# Mutating a nanobody against a bacterial GCN5 N-acetyltransferase

The target is a bacterial GCN5 N-acetyltransferase.

Target sequence: MLPLLYKYYSSGIWLTDDERDLVGVAYFAPERMTEGTWNLYLIAIHPKYQKRGRGTALLAQIEKMLVERGERILLVETSGLESFKYVRDFYHKCGFEEEARIRDFYQVGEDKIVFRKVLVT

Starting nanobody, numbered sequentially along the chain: EVQLVESGGGTVQPGGSLRLSCEVSGTIFRYYLYGWDRQAPGKQRELVATILDEDVIYYADSVKGRFAISRDKDKNTVYLEMNNLKPEDTAVYYCDVVPRDGGFFVGDFSWGQGTQVTVSS

Predicted structure:
């Protein structure tokens, strides 16, 4: 069972996944000027615990919280670089779909990829 | 390769203050998240504070109002100001970073070797 700590700071929610060690952390918040659209700004799992389903579990908890609140859409962005394909694959595995690509957003040759998941009960 | 060097630990009496520093260097160009965690002997590793930007800061309940995280962009350094220290704050304190990777990933935390903080009369 993952120990989760819910905090509201400024305009978002922090979750921690902390058993014996610091295992993971996430920050997500409502997208400005929207009704029910949220952005996942950060999800990070300690390298010691990666590839053990902890990222998937933490994300599932985030989605569950948002569904229980009646929220509609969760967005997340990442890099289009080949070295980040495994991150894009992770989001696809978690049921997100690629919604947008903004060319050269981070720097020349590095696109922003926006993933979207519809939250339903 | 990211290198993290914590400093500023030591022994203080209850009610005392310390300032921890973490100098971040290596081949990673940018960082999104800076943080501090701690581990007391025989205890779980605990997330103490994180800073995503100047306005997005998290503190554990046990340190809120006593500790302050900040960063110096010019020196690529993160600080933890610890005030009104208590015996239960005794621990090894670790600096953590998550590099900028175009947005979200499920975490590649890097952390240093730690600095000892001891609060005793």
């Amino acid at each position: 069972m993952l120990p989760l700590l819910y905090k509201y700071y400024s305009s978002g929610i922090w979750l921690t996944d902390d058993e014996r060690d610091l295992v993971g952390v996430a920050y997500f918040a409502p997208e400005r000027m929207t009704e029910g659209t949220w952005n996942l700004y950060l999800i990070a799992i300690h390298p010691k615990y990666q590839k053990r389903g902890r990222g998937t579990a933490l994300l599932a908890q985030i989605e569950k919280m948002l569904v229980e609140r009646g929220e509609r859409i969760l967005l997340v962005e990442t890099s289009g670089l080949e070295s980040f394909k495994y991150v894009r694959d992770f989001y696809h595995k978690c049921g997100f779909e690629e919604e947008a690509r903004i060319r050269d957003f981070y720097q020349v040759g590095e696109d922003k990829i926006v993933f979207r998941k519809v939250l339903v009960t | 390769e990211v290198q993290l060097v914590e400093s500023g630990g030591g022994t203080v009496q209850p009610g005392g203050s310390l300032r921890l520093s973490c100098e971040v260097s290596g081949t990673i160009f940018r960082y999104y998240l800076y943080g501090w965690d701690r581990q007391a002997p025989g205890k779980q590793r605990e997330l103490v504070a994180t800073i995503l930007d100047e306005d997005v800061i998290y503190y554990a309940d046990s340190v809120k109002g006593r500790f302050a995280i900040s960063r110096d962009k010019d020196k690529n350094t993160v600080y933890l100001e610890m005030n009104n220290l208590k015996p239960e704050d005794t621990a090894v304190y670790y600096c953590d970073v998550v590099p900028r990777d175009g947005g979200f990933f499920v975490g590649d935390f890097s952390w240093g070797q730690g600095t000892q903080v001891t609060v005793s009369s």

All complexes here are computer models, and every binding outcome is a prediction drawn from them, not a measurement.

## Serine in place of Asp101, glutamine in place of Val106

With serine in place of Asp101 and glutamine in place of Val106, both in CDR3, the nanobody is predicted to bind more tightly. Ser101 keeps the aspartate's contact with target Phe84 and adds hydrogen bonds to target Thr78 and the Ser79 backbone. Val106 only grazed the target, whereas the longer Gln106 lies against target Ile43, Val87 and Tyr91 and hydrogen-bonds to Thr78 and the Glu77 backbone.

The pose shifts, pairing the backbones of binder Phe105 and target Tyr41 but breaking the salt bridge between binder Arg30 and target Glu110. Neither mutation can be credited alone, and both enter the current lead.

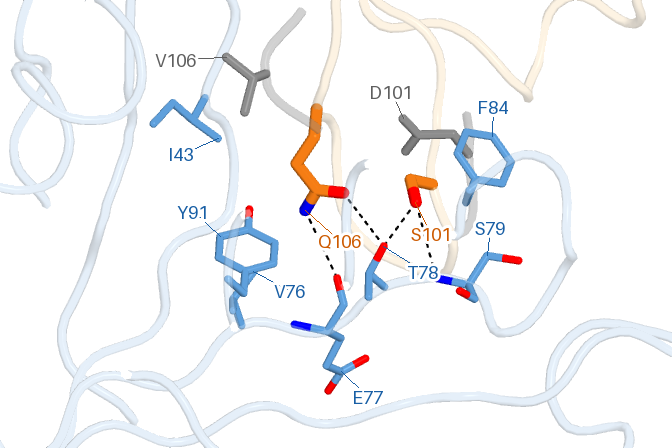
Serine in place of Asp101 and glutamine in place of Val106, with old side chains in gray, new ones in orange, and target residues including Thr78, Phe84 and Tyr91 in blue. Throughout, dashed lines are the polar contacts of just the one model drawn; the text counts only contacts that most of the models share.

## Arginine in place of Val56

Arginine in place of Val56, in CDR2, is predicted to improve binding. Valine touched target Trp14 and Tyr27, while arginine retains only Tyr27. Its positive charge may interact favorably with that aromatic ring, though the contacts alone do not explain the gain. Arg56 is carried forward.

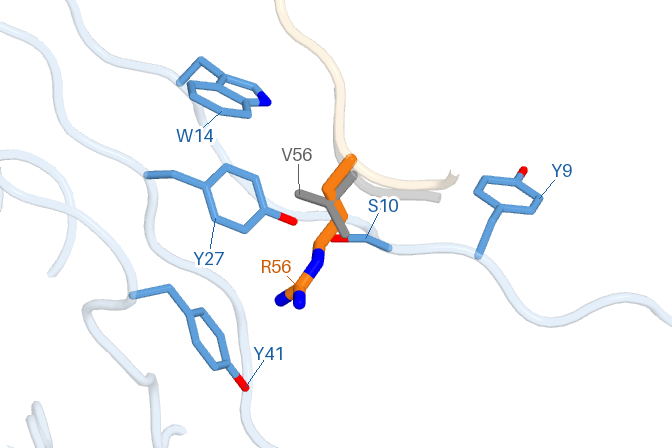
Arginine in place of Val56, near target Trp14 and Tyr27.

## Isoleucine in place of Phe104

The modelled interface improves with isoleucine in place of Phe104 in CDR3. Like the ring it replaces, isoleucine rests against target Leu40, Tyr41 and Val76. It gives up side-chain contact with target Asn39 and Glu77, but its backbone now pairs with that of Glu77, as does the backbone of binder Gly103. A smaller, branched side chain may let the loop settle closer to this target strand.

Binder Gln106 meanwhile trades its hydrogen bonds with target Glu77 and Thr78 for one with Tyr91. The current lead now includes Ile104.

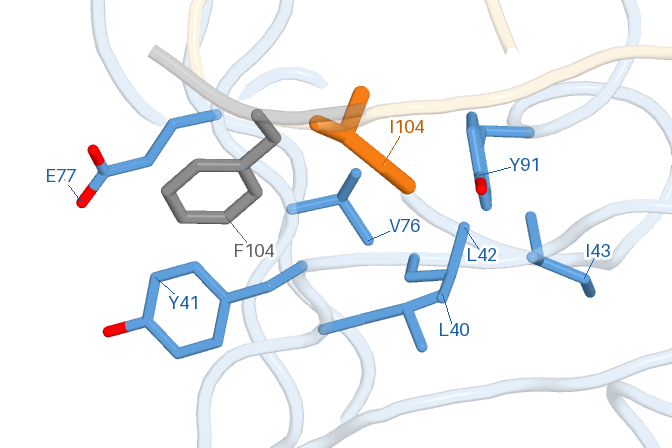
Isoleucine in place of Phe104, among target Leu40, Tyr41, Val76 and Glu77.

## Lysine in place of Gly102

Lysine in place of Gly102, in CDR3, is predicted to impair binding severely. Glycine made only glancing contacts, and lysine does reach target Tyr106. However, binder Gly103 loses its hydrogen bonds to target Glu77 and Tyr106, and binder Ile104 leaves target Leu40. The glycine probably permits a loop shape that supports its neighbors, so the current lead keeps it.

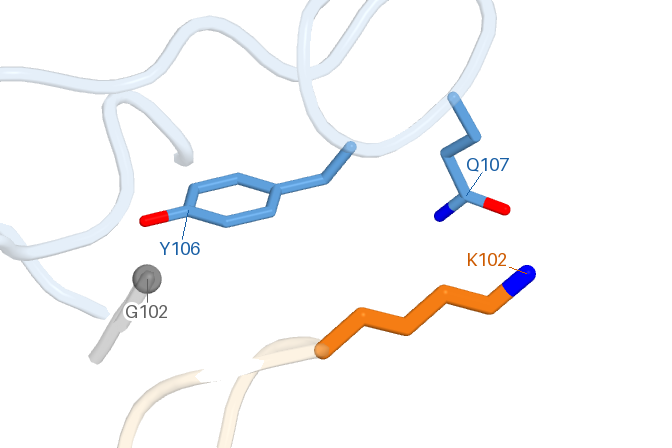
Lysine in place of Gly102, beside target Tyr106 and Gln107.

## Lysine in place of Arg100, alanine in place of Gly103

A variant with lysine in place of Arg100 and alanine in place of Gly103 is expected to be a much weaker binder. Arg100 only brushed target Phe84 and Tyr106, but Gly103 made backbone hydrogen bonds to Glu77 and Tyr106. Neither new CDR3 residue holds a stable contact. The pose moves, and binder Ile104 lets go of target Val76 and Glu77. Alanine's methyl group may distort the loop, although the two effects cannot be separated. Both mutations are dropped.

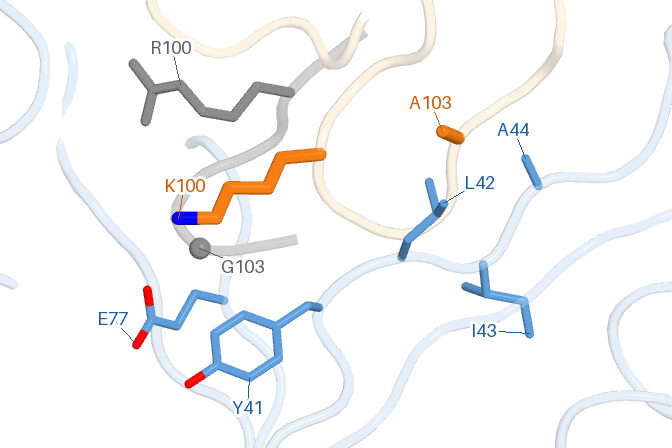
Lysine in place of Arg100 and alanine in place of Gly103, shown with target Tyr41, Ile43 and Glu77.

## Histidine in place of Phe105

With histidine in place of Phe105 in CDR3, the nanobody is predicted to bind more weakly than the current lead. The backbone hydrogen bonds to target Tyr41 and Ile43 survive, but the side-chain contact with Leu42 disappears. A smaller, more polar ring is probably a poorer partner for leucine. Phe105 stays.

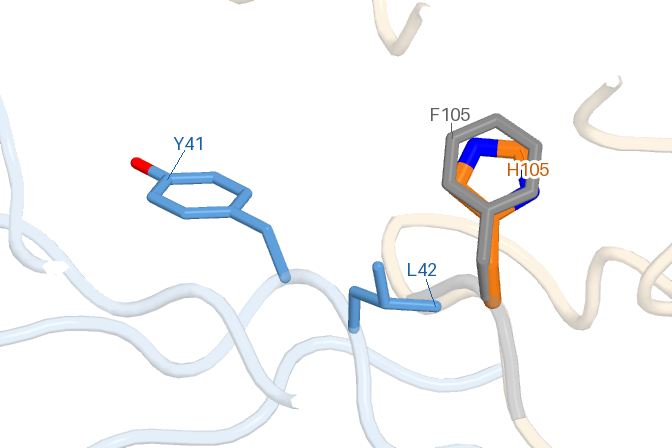
Histidine in place of Phe105, next to target Tyr41 and Leu42.

## Glutamine in place of Gly102

Glutamine in place of Gly102 makes the modelled interface deteriorate sharply. The new side chain meets target Tyr106, but binder Gly103 loses its hydrogen bond there, and binder Ile104 comes away from target Leu40 and Tyr41. Glutamine is neutral, so lysine's charge is unlikely to have been the main problem. The mutation is discarded.

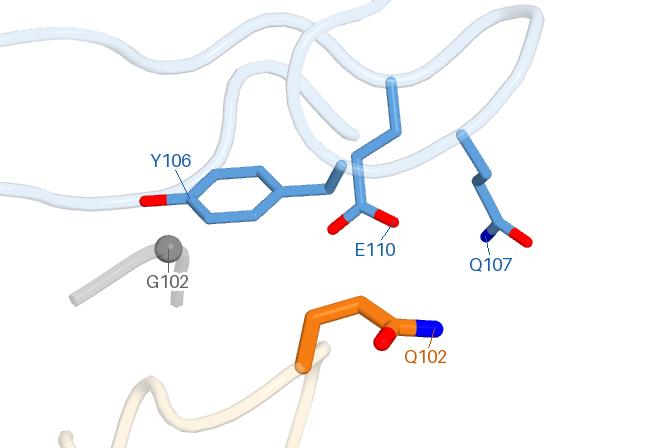
Glutamine in place of Gly102, near target Tyr106, Gln107 and Glu110.

## Histidine in place of Phe105, leucine in place of Phe109

Combining histidine in place of Phe105 with leucine in place of Phe109, also in CDR3, is predicted to weaken binding greatly. His105 again lacks the contact with target Leu42. Leu109 preserves the backbone pairing with target Ile45 and the contact with Ala44, but exchanges packing against Val25 and Ile45 for Leu22 and His46. The drop exceeds that for histidine alone, suggesting that leucine fills this hydrophobic patch less well. Neither is kept.

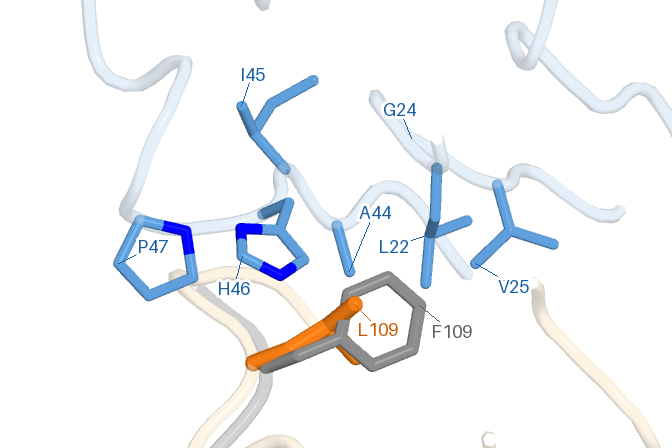
Leucine in place of Phe109, among target Leu22, Val25, Ala44 and His46.

## Serine in place of Tyr58

Serine in place of Tyr58, in CDR2, is expected to give a far weaker binder. Tyrosine lay against target Trp14 and Thr16, a surface that serine is probably too short to cover. The variant has no reliably modelled pose, so its contacts cannot be read. The current lead retains Tyr58.

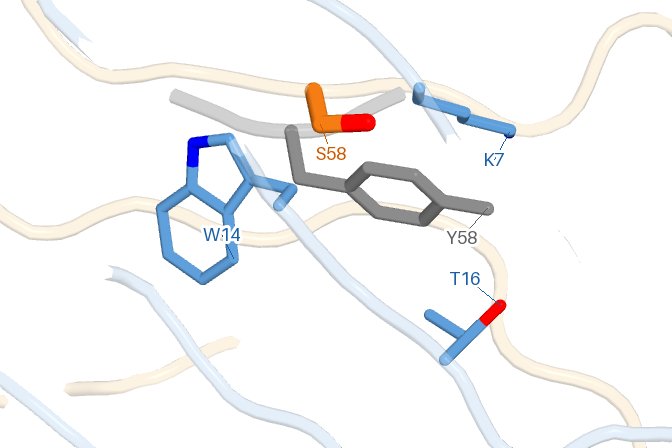
Serine in place of Tyr58, with target Trp14 and Thr16.

## Valine in place of Phe105

Predicted binding falls steeply with valine in place of Phe105. Valine keeps the backbone pairing with target Ile43 but loses both the pairing with Tyr41 and the contact with Leu42. Binder Gln106 also parts from target Tyr91. Hydrophobicity alone seems insufficient here, since phenylalanine's reach matters too. Valine is not adopted.

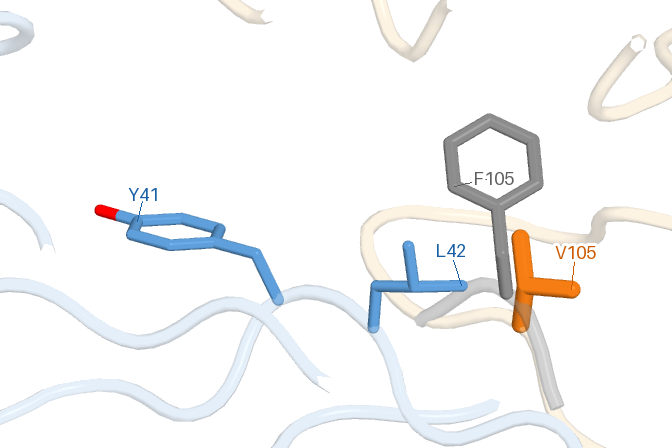
Valine in place of Phe105, beside target Tyr41 and Leu42.

## Lysine in place of Gly102, histidine in place of Phe105

Together, lysine in place of Gly102 and histidine in place of Phe105 are predicted to impair binding heavily. His105 abandons target Tyr41, Leu42 and Ile43 for Tyr86 and Val87, while Lys102 only skims target Phe84 and Val87. Binder Arg100 gains a salt bridge to target Glu110, which apparently cannot offset the lost backbone pairing. The current lead is unchanged.

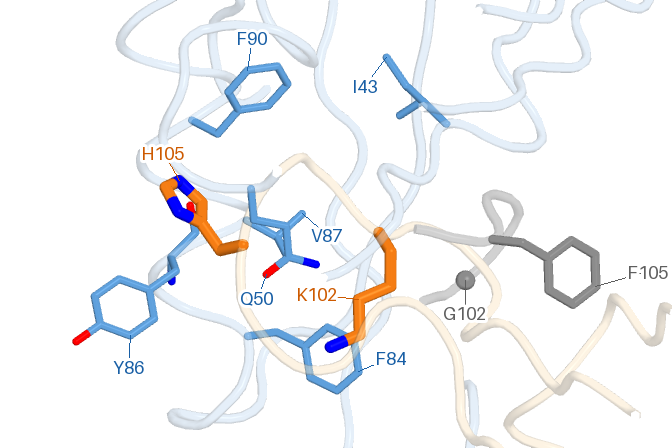
Lysine in place of Gly102 and histidine in place of Phe105, with target Phe84, Tyr86 and Val87.

## Tyrosine in place of Leu52

The modelled interface deteriorates markedly with tyrosine in place of Leu52 in CDR2. Leucine sat against target Trp14 and Tyr27, whereas tyrosine contacts Tyr41 instead. Binder Gly103 also loses its backbone pairing with target Glu77. The rigid ring may not fit where leucine does, and Leu52 remains.

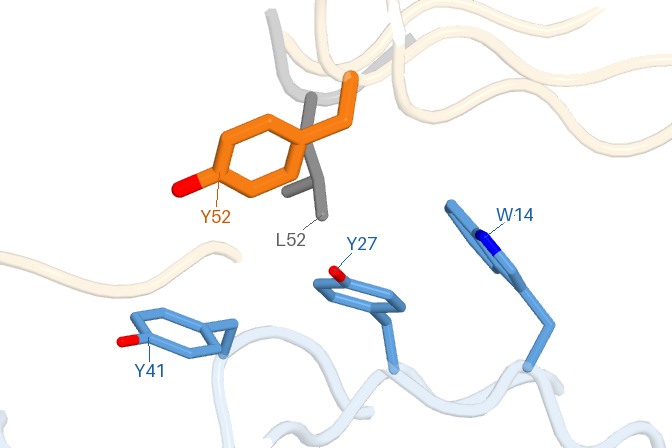
Tyrosine in place of Leu52, near target Trp14, Tyr27 and Tyr41.

## Tryptophan in place of Phe109

With tryptophan in place of Phe109, predicted binding is essentially unchanged. The larger ring still covers target Ala44 and Ile45 and swaps Val25 for His46. Backbone pairing with Ile45 is lost, as are the hydrogen bonds from binder Gly107 to target Ile43 and Ile45. The extra aromatic surface may compensate, but with no net gain the current lead keeps Phe109.

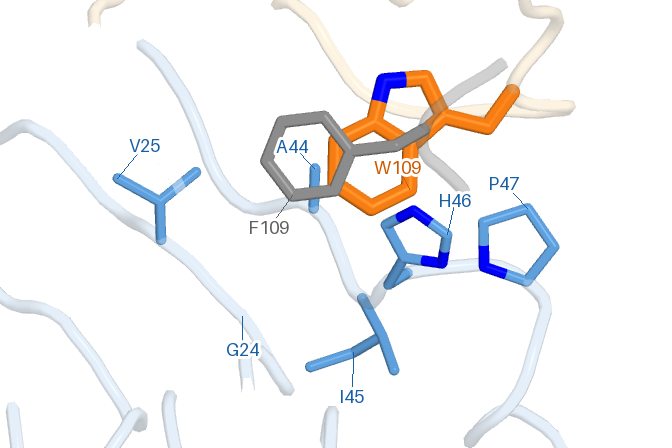
Tryptophan in place of Phe109, by target Val25, Ala44, Ile45 and His46.

## Lysine in place of Gly102, leucine in place of Phe109

A nanobody carrying lysine in place of Gly102 and leucine in place of Phe109 is predicted to bind much more weakly. Lys102 touches target Tyr106, and binder Gly103 again loses its hydrogen bonds to target Glu77 and Tyr106. Leu109 holds target Ala44 and Ile45 and adds His46, but misses Val25. Lysine alone already caused a large predicted drop, so leucine's share is unclear. Neither is carried forward.

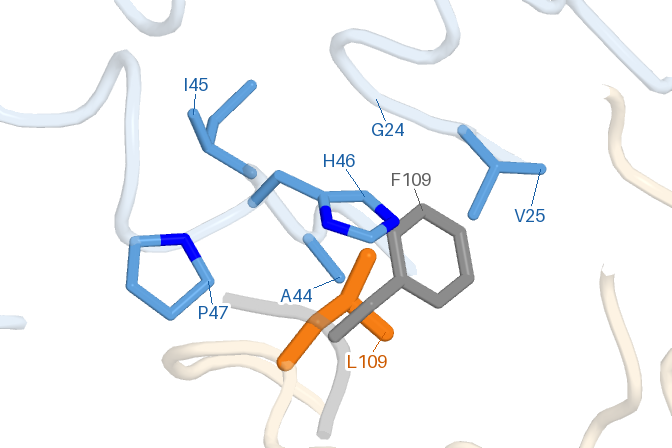
Leucine in place of Phe109, alongside target Val25, Ala44, Ile45 and His46.

## Glutamine in place of Ser101

Glutamine in place of Ser101 is expected to make a weaker binder. In the current lead, serine nestles against target Phe84 and Val87. Glutamine keeps Phe84 and forms a hydrogen bond to target Tyr86, but loses Val87. The smaller residue may simply sit more snugly, and it is retained.

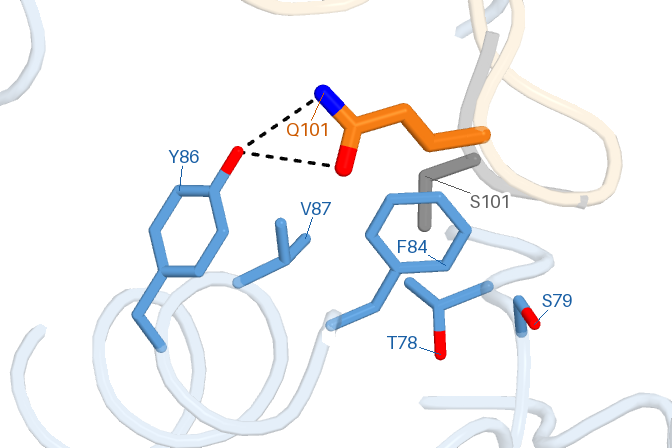
Glutamine in place of Ser101, near target Phe84, Tyr86 and Val87.

## Phenylalanine in place of Gly102

Phenylalanine in place of Gly102 is predicted to impair binding substantially. Its ring meets target Tyr106, but the pose shifts. Binder Gly103 loses its hydrogen bond to that tyrosine, and binder Ile104 separates from target Leu40 and Tyr41. An aromatic side chain appears to disturb the loop much as the polar ones do, so glycine stays.

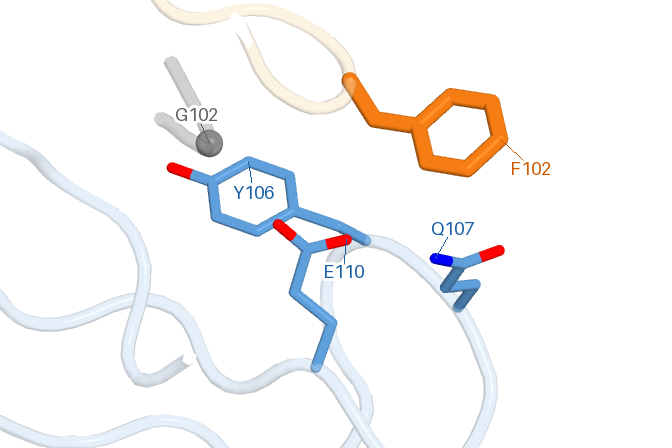
Phenylalanine in place of Gly102, with target Tyr106, Gln107 and Glu110.

## Proline in place of Gly102

With proline in place of Gly102, the modelled interface is far poorer. Proline also touches target Tyr106, while binder Gly103 loses its hydrogen bonds to target Glu77 and Tyr106, and binder Ile104 loses target Leu40. Four very different replacements share this pattern, suggesting that the loop needs glycine's small size or backbone freedom. Proline is set aside.

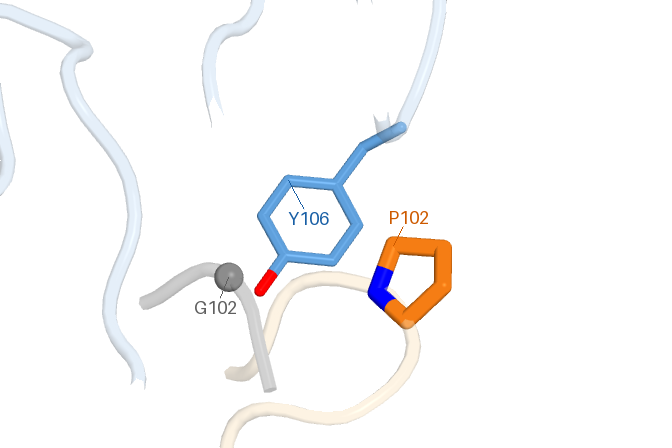
Proline in place of Gly102, next to target Tyr106.

## Threonine in place of Leu52, arginine in place of Ile104

Threonine in place of Leu52 together with arginine in place of Ile104 is predicted to bind far more weakly. No dependable pose emerges, so any explanation is tentative. Threonine may be too short to cover target Trp14 and Tyr27, and arginine would bring a charge to the largely hydrophobic patch of target Leu40, Tyr41 and Val76. Both mutations are rejected.

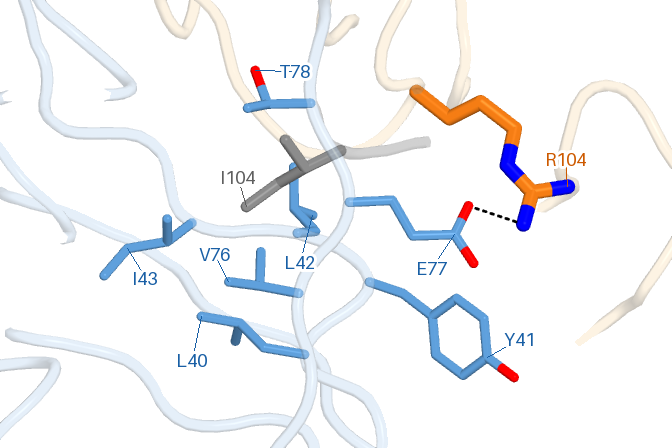
Arginine in place of Ile104, shown with target Leu40, Tyr41 and Val76.

## What this target wants from a binder

The best design overall carries Arg56, Ser101, Ile104 and Gln106. Its interface is modelled with confidence, and it is predicted to bind much more tightly than the starting nanobody.

Final sequence: EVQLVESGGGTVQPGGSLRLSCEVSGTIFRYYLYGWDRQAPGKQRELVATILDEDRIYYADSVKGRFAISRDKDKNTVYLEMNNLKPEDTAVYYCDVVPRSGGIFQGDFSWGQGTQVTVSS

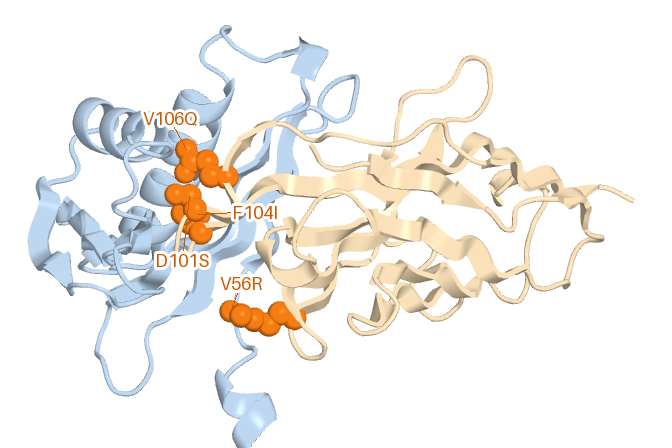
The final complex, with the target in pale blue, the binder in pale orange and the mutated side chains as orange spheres.

The predictions favor a CDR3 that pairs its backbone with the target's strands: binder Gly103 and Ile104 with target Glu77, and binder Phe105, Gly107 and Phe109 with target Tyr41, Ile43 and Ile45. Along this loop they favor a small residue at 101, glycine at 102 and probably 103, and a branched hydrophobic residue at 104. Phenylalanine at 105 covers target Leu42, glutamine at 106 reaches target Tyr91, and either phenylalanine or tryptophan suits 109.

In CDR2, the models favor Leu52, Arg56 and Tyr58 against the target surface formed by Trp14, Thr16 and Tyr27. They argue against replacing binder Gly102, shrinking the rings at 58 or 105, lengthening 101 or putting tyrosine at 52. A new side-chain contact is seldom predicted to pay off when it costs the loop its backbone hydrogen bonds.